The target is dihydrofolate reductase from Kribbella speibonae, the enzyme that reduces dihydrofolate to tetrahydrofolate. The site spans several helices and their neighbouring loops, and the binder is an antibody Fv. Every structure and binding effect here is computed, and none is measured.

Target sequence: MRKLIYGMNVTIDGYIAATGDDIGWSAPSDELFQWWLERELASGLSLYGRKVWEGMSAYWPTGDQQPDATAAQIEFARNWRDTRKVVFSSTIDKVDWNTRLVTGDAIAEITRLRAEDGDPMSIAGATLAAAVMRAGLIDEYQVVTHPVLVGGGTPFFTALDSWVNLDPVERRTFPGGVLLTRYETRR

Starting design: VH: EVKLVESGGGLVKPGGSLKLSCAASGFTISNAYMSWVRQTPEKRLEWVVSINKEGNKYYLDSVKGRFTVSRDNARNILYLQMTSLRSEDTAMYFCARIRSRSDGSGGGLDVWGAGTSVTVSS VL: DVLMTQTPLSLPVSLGDQASISCRSSQTKVLYYPRNQADWFLQKPGQSPKLLIYKTSNRASGVPDRFSGSGSGTDFTLKISRVEAEDLGVYYCFQSFKLQFTFGGGTKLEIK

The predicted pose of the binder on its target:
């Protein structure tokens, strides 16, 4: 089995993006970026919705070529190009950098991927994650909370038919008042 | 001292061509990220092209296919070959160095030439 | 494409005044991008632009300490604590993204 992790930068009021897909509030400190890097290095598979794929692919393929790239950014860009990725979209016509495009049933495909043995896989994108969360497939939540209220946008959470109990496994602070909380799904 | 000197500007008709030169001194152009930046008559600054140390070239969309950046490492000169010129290409063209540091302290255009004027009109 | 929205377009001052110029980046959509940074340039009449501030808050060599930069997220500010005659000209903010560069529209600092 491959563990499925849902983790995003989140505002205090529960959004992963402000109105207009604005994530400008989520810029990481160097310490938080190092945490994201280590998380990506430990990942065996990255699952993206369309908007996250568009955001990542707009920058990271050449992120190591920027004149101000740090060593951590160079490593992130190189790893990102090589990491096995799956993008779920019916509107994208081309993908690259070790990526497979899936236009069909996302839940069926993610269930099949969970049955593989390997390192954890991560999901990013609220629309995709909402469907997966309703299906009960999330094994761990990683919430990186920033000290900002944006008052609207794309929510991290979705409505559920019943409560899901979680076990806390980590709390960690980063510069700028950012808090990581990790929870495993109690089964 | 670090210096950039542009030349090759002038008056040209629409559809014409010009080749701009930028002579660099005080540093080796092949070890630097270099750029052409233009200033329109309205004083708007607009990036045109960059070339990194590896020779990868990145163009403003509106000039892609018409402009070509190149360098002569032996003479330490950066070039901008412009073809199919349009009236909106009228500007002062600056050669500039992109500040580059492997420790992440890079960024910015730290050295600029005085510019060379390009006028595209009938 | 990244846009840098700069305000105001014109800033009339008296010598000795404080001055404040704002810039907003439209770069809001790159996940894990570790920082939005802005640079600031001054172009005096008849001259090429000169770097004042790099990476939001760092003064370039030879820039007086009356210049300071700040910002986070998408919002950036250049401040001049006491305007001198040599500070007059046009100020541009600037951001790079994907080896493409975007300048703000400029702010003319001029005498009232």
């Amino acid at each position: 089995m491959r563990k499925l992790i849902y983790g995003m930068n989140v505002t205090i009021d529960g959004y992963i993006a402000a109105t207009g897909d604005d994530i400008g509030w989520s810029a990481p400190s160097d310490e938080l970026f190092q945490w994201w890097l280590e998380r990506e290095l430990a990942s065996g598979l990255s699952l993206y919705g369309r908007k996250v794929w568009e955001g990542m692919s707009a920058y990271w393929p050449t992120g190591d070529q920027q004149p101000d790239a740090t060593a951590a950014q160079i490593e992130f860009a190189r790893n990102w190009r090589d990491t096995r990725k799956v993008v779920f979209s019916s509107t994208i016509d081309k993908v690259d950098w070790n990526t497979r495009l899936v236009t069909g049933d996302a839940i069926a495909e993610i269930t099949r991927l969970r049955a593989e043995d390997g390192d954890p896989m991560s999901i990013a994108g609220a629309t995709l994650a909402a469907a997966v969360m309703r299906a009960g497939l999330i094994d761990e939540y990683q919430v990186v909370t920033h000290p900002v209220l944006v008052g609207g946008g794309t929510p991290f959470f979705t409505a559920l038919d019943s409560w899901v109990n979680l076990d806390p496994v980590e709390r960690r602070t980063f510069p700028g008042g950012v808090l990581l909380t990790r929870y495993e799904t109690r089964r | 001292e670090v210096k950039l000197v542009e030349s090759g500007g002038g008056l040209v008709k629409p559809g014409g061509s010009l080749k701009l030169s930028c002579a660099a001194s005080g540093f080796t152009i092949s070890n630097a990220y270099m750029s052409w930046v233009r200033q329109t008559p309205e004083k708007r600054l607009e990036w045109v092209v960059s070339i990194n140390k590896e020779g990868n070239k990145y163009y403003l969309d509106s000039v892609k296919g018409r402009f070509t950046v190149s360098r002569d490492n032996a003479r330490n000169i950066l070039y901008l070959q412009m073809t199919s010129l349009r009236s909106e290409d009228t500007a002062m063209y600056f050669c500039a160095r992109i500040r580059s540091r492997s420790d992440g302290s890079g960024g910015g255009l730290d050295v600029w030439g005085a510019g060379t004027s390009v006028t595209v009109s009938s | 494409d990244v846009l840098m929205t700069q305000t105001p377009l014109s800033l009339p001052v008296s010598l000795g005044d404080q001055a404040s110029i704002s810039c907003r980046s439209s770069q809001t959509k790159v996940l894990y991008y570790p920082r939005n940074q802005a640079d600031w340039f001054l172009q005096k009449p008849g001259q090429s632009p000169k770097l004042l501030i790099y990476k939001t808050s760092n003064r370039a060599s030879g820039v007086p300490d009356r210049f300071s930069g700040s910002g986070s997220g998408t919002d950036f500010t250049l401040k001049i604590s006491r305007v001198e005659a040599e500070d007059l000209g046009v100020y541009y903010c600037f951001q790079s993204f994907k080896l493409q560069f975007t300048f703000g529209g400029g702010t003319k600092l001029e005498i009232k």

Heavy-chain residues carry H:, light-chain residues carry L:, and target residues have no prefix. Numbering runs sequentially along each chain and follows no antibody scheme.

One part of the site is largely hydrophobic, made of I23, W36, M56, Y59, W60 and F76, and CDR-L1 lies across it. The other is a more polar stretch around Q65, Q66 and P67, met by the heavy-chain loops and CDR-L3. Each variant is compared with the reference, the best design so far, which at first is the starting design.

The first variant combines H:Y58D and H:G104R. H:Y58 in CDR-H2 hydrogen-bonds to Q65, while H:G104 in CDR-H3 only grazes D68 and T70. In complex with the target, this pair is predicted to be a strongly affinity-reducing change. The model cannot place the variant reliably, so its contacts are unknown. An arginine near D68 might look attractive, but it may crowd the loop, and the aspartate brings a charge beside Q65. Either swap could be responsible.

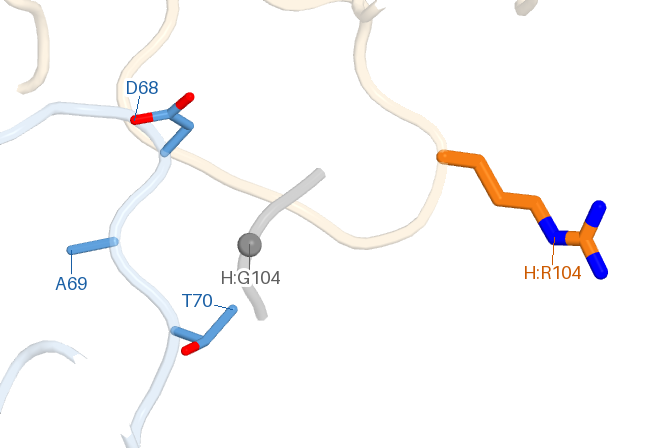
H:G104R near D68, A69 and T70, with the variant laid onto the reference pose, the old side chain gray, the new one orange and target residues blue. Here and below, any dashes link polar atoms that lie close in one sampled model; the description keeps to bonds found in a majority of the models.

H:N56R comes with L:Y32T. H:N56 hydrogen-bonds to Q65, and L:Y32 nestles among W36, M56, W60 and F76. Against the target, these swaps make for a much worse predicted binder. No dependable pose emerges. Threonine probably cannot fill the space of an aromatic ring, though the long, charged arginine may also be at fault.

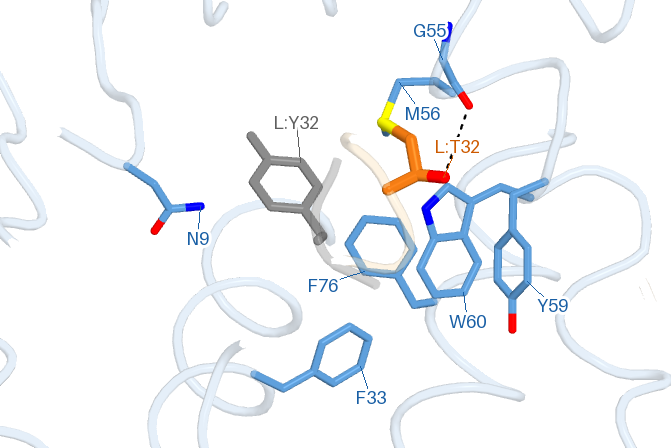
L:Y32T with target residues including F33, M56, W60 and F76.

L:L99F changes a CDR-L3 leucine that rests against Q65 and Q66. The predicted consequence is weakened binding. The complex becomes too uncertain to assign contacts. Phenylalanine is still hydrophobic, so its larger, flatter shape is the likely difficulty.

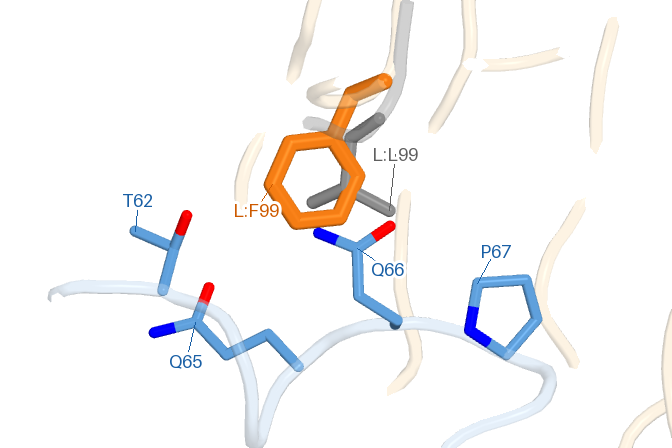
L:L99F beside T62, Q65, Q66 and P67.

H:G104L and L:Y32Q alter the glycine at the edge of D68 and T70 and the tyrosine in the hydrophobic cluster. For this pair, computed binding is far lower. The model settles on no clear arrangement. A polar amide seems a poor substitute for a ring among tryptophans and methionine, but the leucine could also restrict CDR-H3, and the two effects cannot be separated.

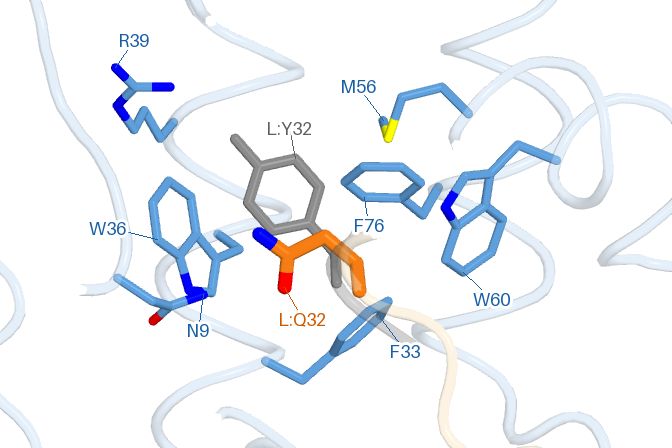
L:Y32Q with target residues including W36, M56, W60 and F76.

The next variant carries H:Y33S and L:L31E. H:Y33 in CDR-H1 hydrogen-bonds to the Q65 backbone and leans on P67. L:L31 touches I23 and M56, and its backbone hydrogen-bonds to W60. With these swaps, the modelled binder appears to bind much less tightly. Its placement is unresolved. Serine probably lacks the reach of tyrosine, and glutamate would put a charge against nonpolar side chains, so both parts of the interface may suffer.

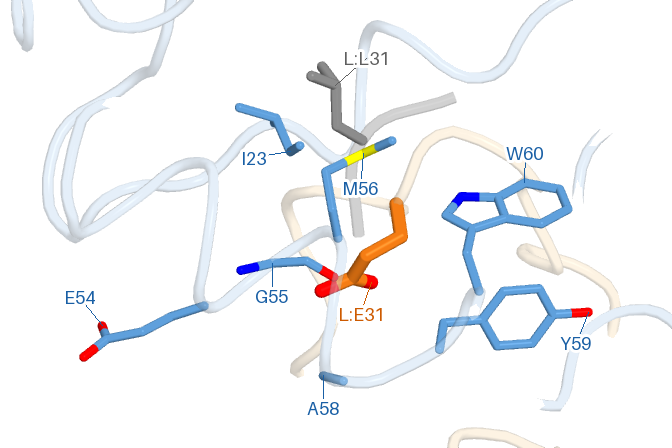
L:L31E, laid onto the reference pose, near I23, G55, M56 and W60.

L:L99S puts a small polar residue in place of the leucine against Q65 and Q66. It is predicted to be a strongly affinity-reducing change, and it yields no trustworthy pose. Although the neighbours are glutamines, the leucine probably serves by covering their nonpolar portions, which serine is too short to do.

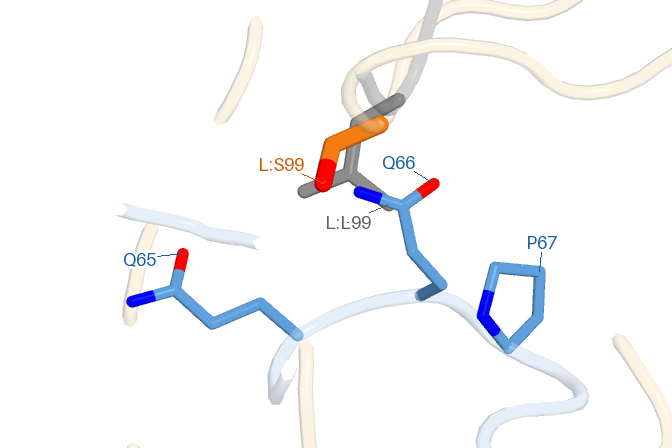
L:L99S beside Q65, Q66 and P67.

L:L99G removes that same side chain from Q65 and Q66 altogether. This makes for a much worse binder in the prediction, again without a reliable complex. Together with serine and phenylalanine, it suggests a need for the right size and shape, with too little bulk costing more than too much.

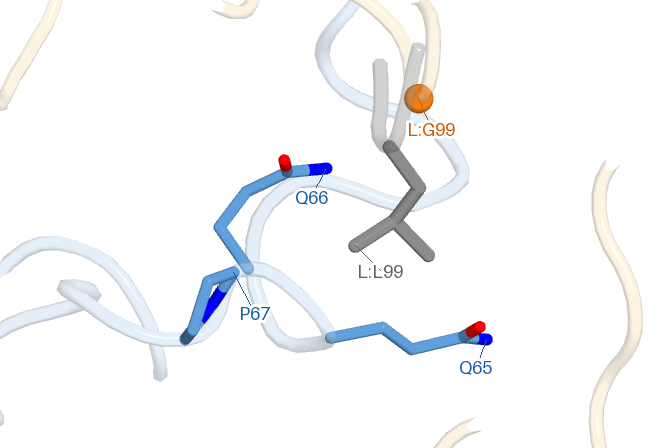
L:L99G, laid onto the reference pose, beside Q65, Q66 and P67.

H:Y58N and L:Y33G replace two tyrosines, the first hydrogen-bonded to Q65 and the second lying against Y59. The predicted consequence is greatly strengthened binding, and this variant becomes the reference. H:N58 makes no consistent contact here, and L:G33 only brushes A27, P28 and W60. Around them, H:N56 now lies against Q65, L:K29 against I23 and L:K98 against Y59. Meanwhile L:T28 loses its contact with D22 and its backbone bond to I23, and L:P34 leaves W60. The new side chains add little themselves, so the gain may come from letting the loops settle differently. Neither swap can be credited alone.

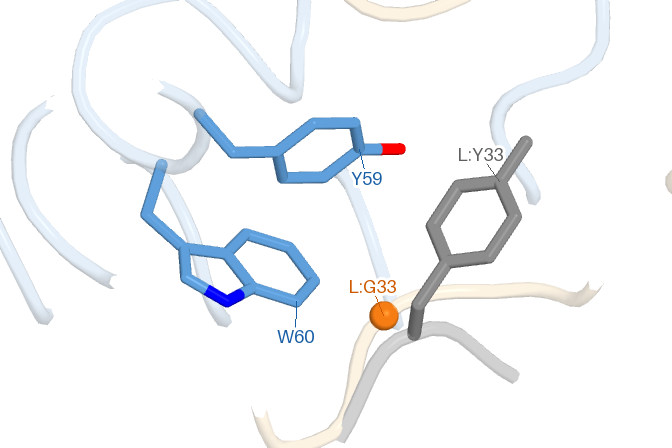
L:Y33G next to Y59 and W60.

L:L31P changes a leucine that, in the new reference, touches M8 and M56 and hydrogen-bonds to W60 through its backbone. For L:L31P, predicted binding is higher, and the swap is carried forward with the previous two. The proline contacts I23, G55 and M56 and keeps the bond to W60. Nearby, L:K29 gains a hydrogen bond to the G20 backbone and a contact with D21. Proline probably steadies CDR-L1 in a suitable shape while still offering a nonpolar surface, which the glutamate tried earlier would not.

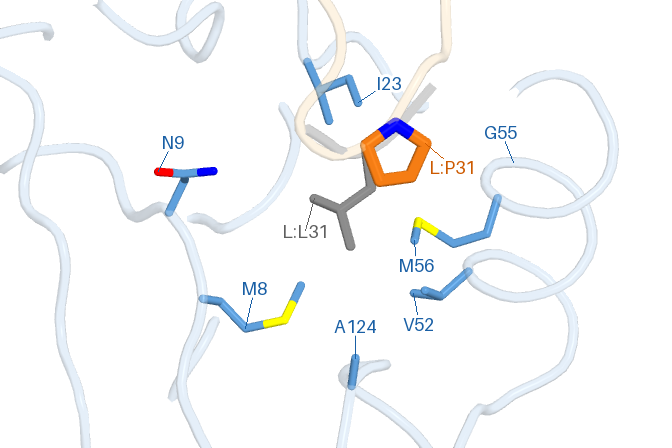
L:L31P with target residues including M8, I23, G55 and M56.

L:Y32F is combined with L:L99F. In this reference, L:Y32 sits among W36, M56 and F76, and L:L99 meets T62, Q65 and Q66. With both swaps, the binder appears in the model to bind much less tightly. L:F32 keeps the tyrosine's partners and adds F33, but L:F99 retains only T62. A new salt bridge between L:K55 and D68 does not compensate. Losing Q65 and Q66 fits the earlier trouble at L:L99, though the missing hydroxyl may contribute too.

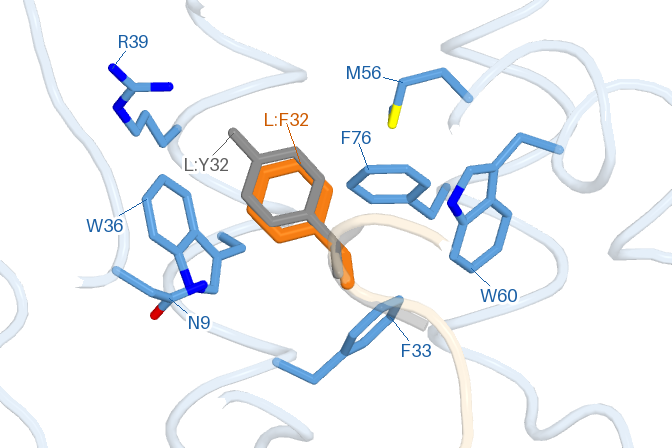
L:Y32F with target residues including F33, W36, M56 and F76.

L:K29A and L:P34L both fall in CDR-L1. L:K29 hydrogen-bonds to the G20 backbone and touches D21, while L:P34 rests on Y59. Together they are computed to be a strongly affinity-reducing change. L:A29 touches I23 instead, and L:L34 only skims Q73. Farther away, L:L99 loses Q65 and Q66, and H:S100 no longer lies against P67. L:K55 gains a salt bridge to D68 and L:F97 a backbone hydrogen bond to Q66. Such distant changes suggest that altering this loop shifts the whole Fv.

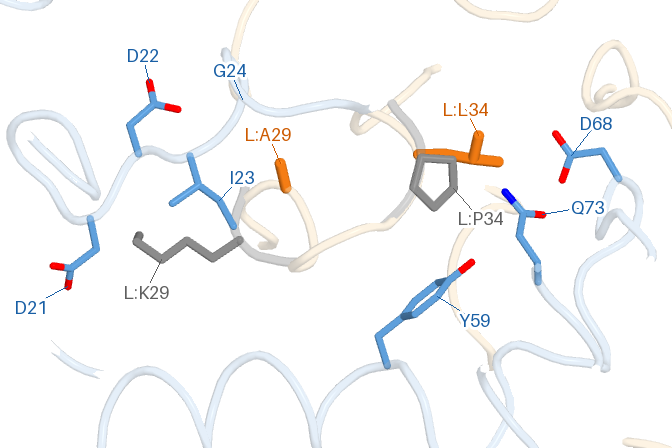
L:K29A and L:P34L with target residues including D21, I23, Y59 and Q73.

Another variant joins H:S100T to L:P34L. H:S100 in CDR-H3 touches P67 and hydrogen-bonds to its backbone, and L:P34 contacts Y59. The pair makes for a much worse predicted binder. H:T100 hardly reaches P67, and H:R101 loses its backbone bond to that residue. L:L34 contacts Y59, W60 and Q73, and L:S96 picks up Q66 and P67, but L:K29 lets go of G20 and D21. Either the branched threonine or the loss of proline could be displacing these polar anchors.

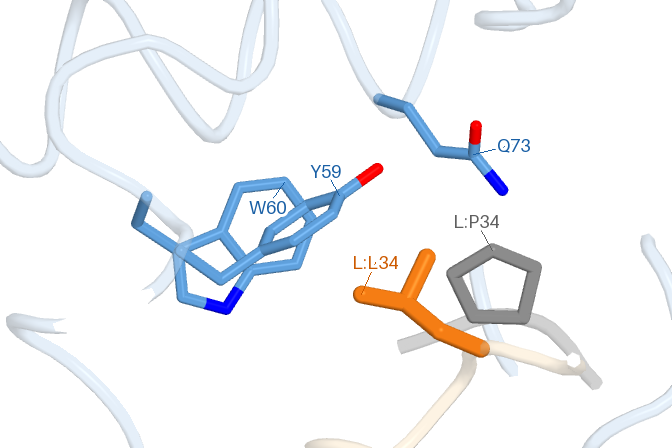
L:P34L beside Y59, W60 and Q73.

L:Y32F on its own removes only the hydroxyl from the ring among W36, M56 and F76. The predicted consequence is weakened binding. The phenylalanine keeps those partners and adds W60, while H:S100 stops lying against P67 and L:R35 loses A27. The hydroxyl has no identified bonding partner on the target in the reference, so the local contacts do not explain the preference for tyrosine.

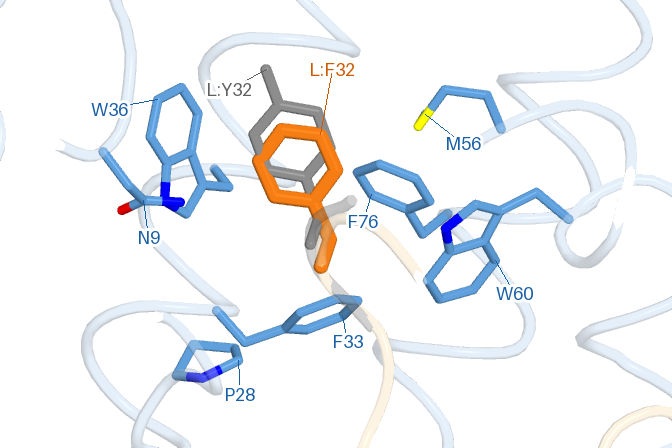
L:Y32F with target residues including W36, M56, W60 and F76.

L:L99F is now tried alone on the current reference, where the leucine meets T62, Q65 and Q66. Predicted binding is lower, as it is for this swap on the starting design. L:F99 makes only a backbone hydrogen bond to Q66. H:Y33 and H:N58, which both hydrogen-bond to Q65 in this reference, lose those bonds, and L:R35 leaves A27. L:K29 gains a salt bridge to D21 and L:K98 a bond to the A58 backbone. The ring probably disturbs the fit around Q65, where both chains converge.

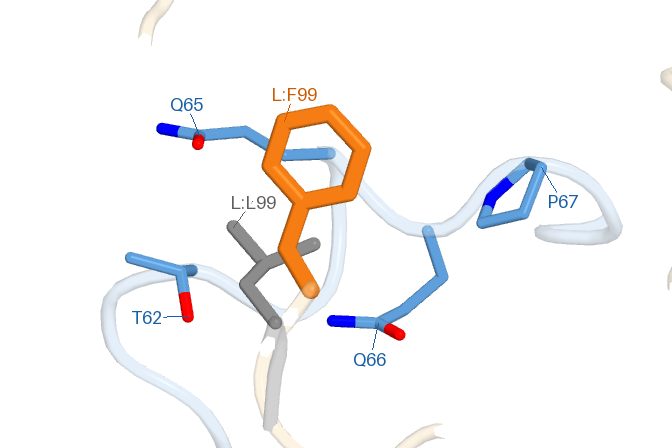
L:L99F with T62, Q65, Q66 and P67.

L:P34L by itself replaces the proline on Y59. With this swap, the binder is predicted to bind much less tightly. The leucine keeps Y59 and adds Q73, L:P31 also reaches Y59, and L:Y32 hydrogen-bonds to N9. However, H:S100 loses its hold on P67 and L:K29 its bond to G20. This swap could thus account for much of the loss in both pairs that contain it. The proline likely matters for the loop shape it imposes.

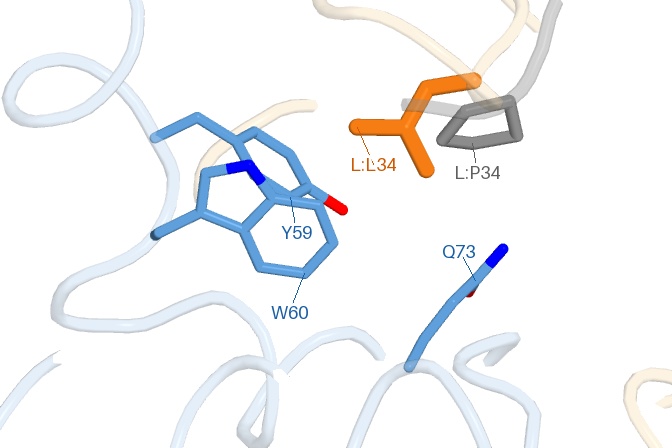
L:P34L near Y59, W60 and Q73.

H:S102Q is paired with L:P34V. H:S102 shares a backbone-to-backbone hydrogen bond with A71, and L:P34 again starts on Y59. In the modelled complex, this is an affinity-reducing change. H:Q102 keeps the A71 bond and reaches I74, while L:V34 touches Y59 and W60. Other contacts form with Y59, N9 and P67, but H:N58 loses its bond to Q65 and H:S100 comes away from P67. The pattern resembles that of L:P34L and again points to the proline, although the glutamine's share is unknown.

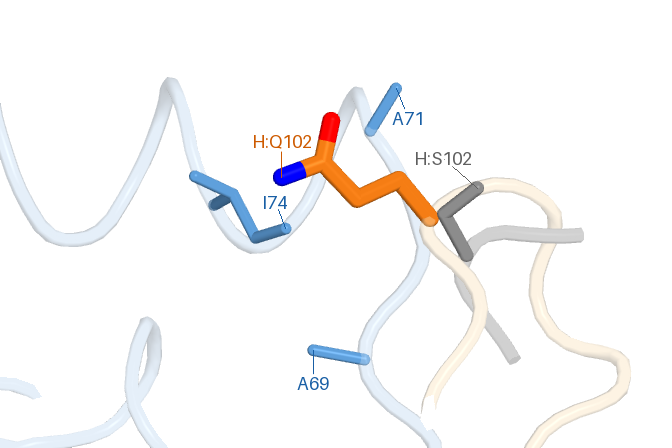
H:S102Q near A69, A71 and I74.

The best design overall carries H:Y58N, L:L31P and L:Y33G. It is predicted to bind far better than the starting design, and its interface is modelled with confidence.

Final design: VH: EVKLVESGGGLVKPGGSLKLSCAASGFTISNAYMSWVRQTPEKRLEWVVSINKEGNKNYLDSVKGRFTVSRDNARNILYLQMTSLRSEDTAMYFCARIRSRSDGSGGGLDVWGAGTSVTVSS VL: DVLMTQTPLSLPVSLGDQASISCRSSQTKVPYGPRNQADWFLQKPGQSPKLLIYKTSNRASGVPDRFSGSGSGTDFTLKISRVEAEDLGVYYCFQSFKLQFTFGGGTKLEIK

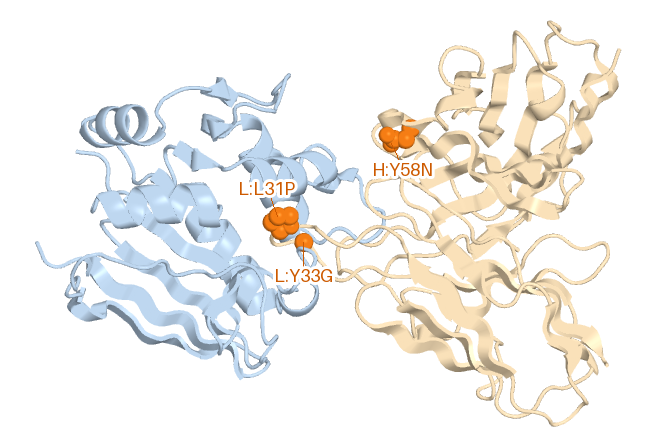
The final complex, with the target pale blue, the binder pale orange and side chains that differ from the start as orange spheres.

On the hydrophobic part of the site, the predictions favor a CDR-L1 with a well-defined shape. That means proline at L:31 against I23, G55 and M56, tyrosine at L:32 among W36, M56 and F76, and proline at L:34 on Y59. Glycine at L:33 belongs to this arrangement, with the caveat that its benefit is seen only together with H:N58. L:V30, L:F97 and L:K98 also cover Y59, and L:K29 reaches G20 and D21.

On the polar stretch, they favor leucine at L:99 against T62, Q65 and Q66, with neutral hydrogen-bonding side chains at H:Y33 and H:N58 holding Q65. CDR-H3 anchors to the backbone of P67 through H:S100 and H:R101, and to that of A71 through H:S102.

The predictions argue against shrinking L:L99 or making it aromatic, replacing L:Y32 even with phenylalanine, and giving up L:P34. Charges at H:56, H:58 or L:31 and bulk at H:104 are also suspect, but only from paired swaps. Extra contacts are a poor guide here, since several variants gain them yet fare worse as the hold on Q65 or P67 loosens.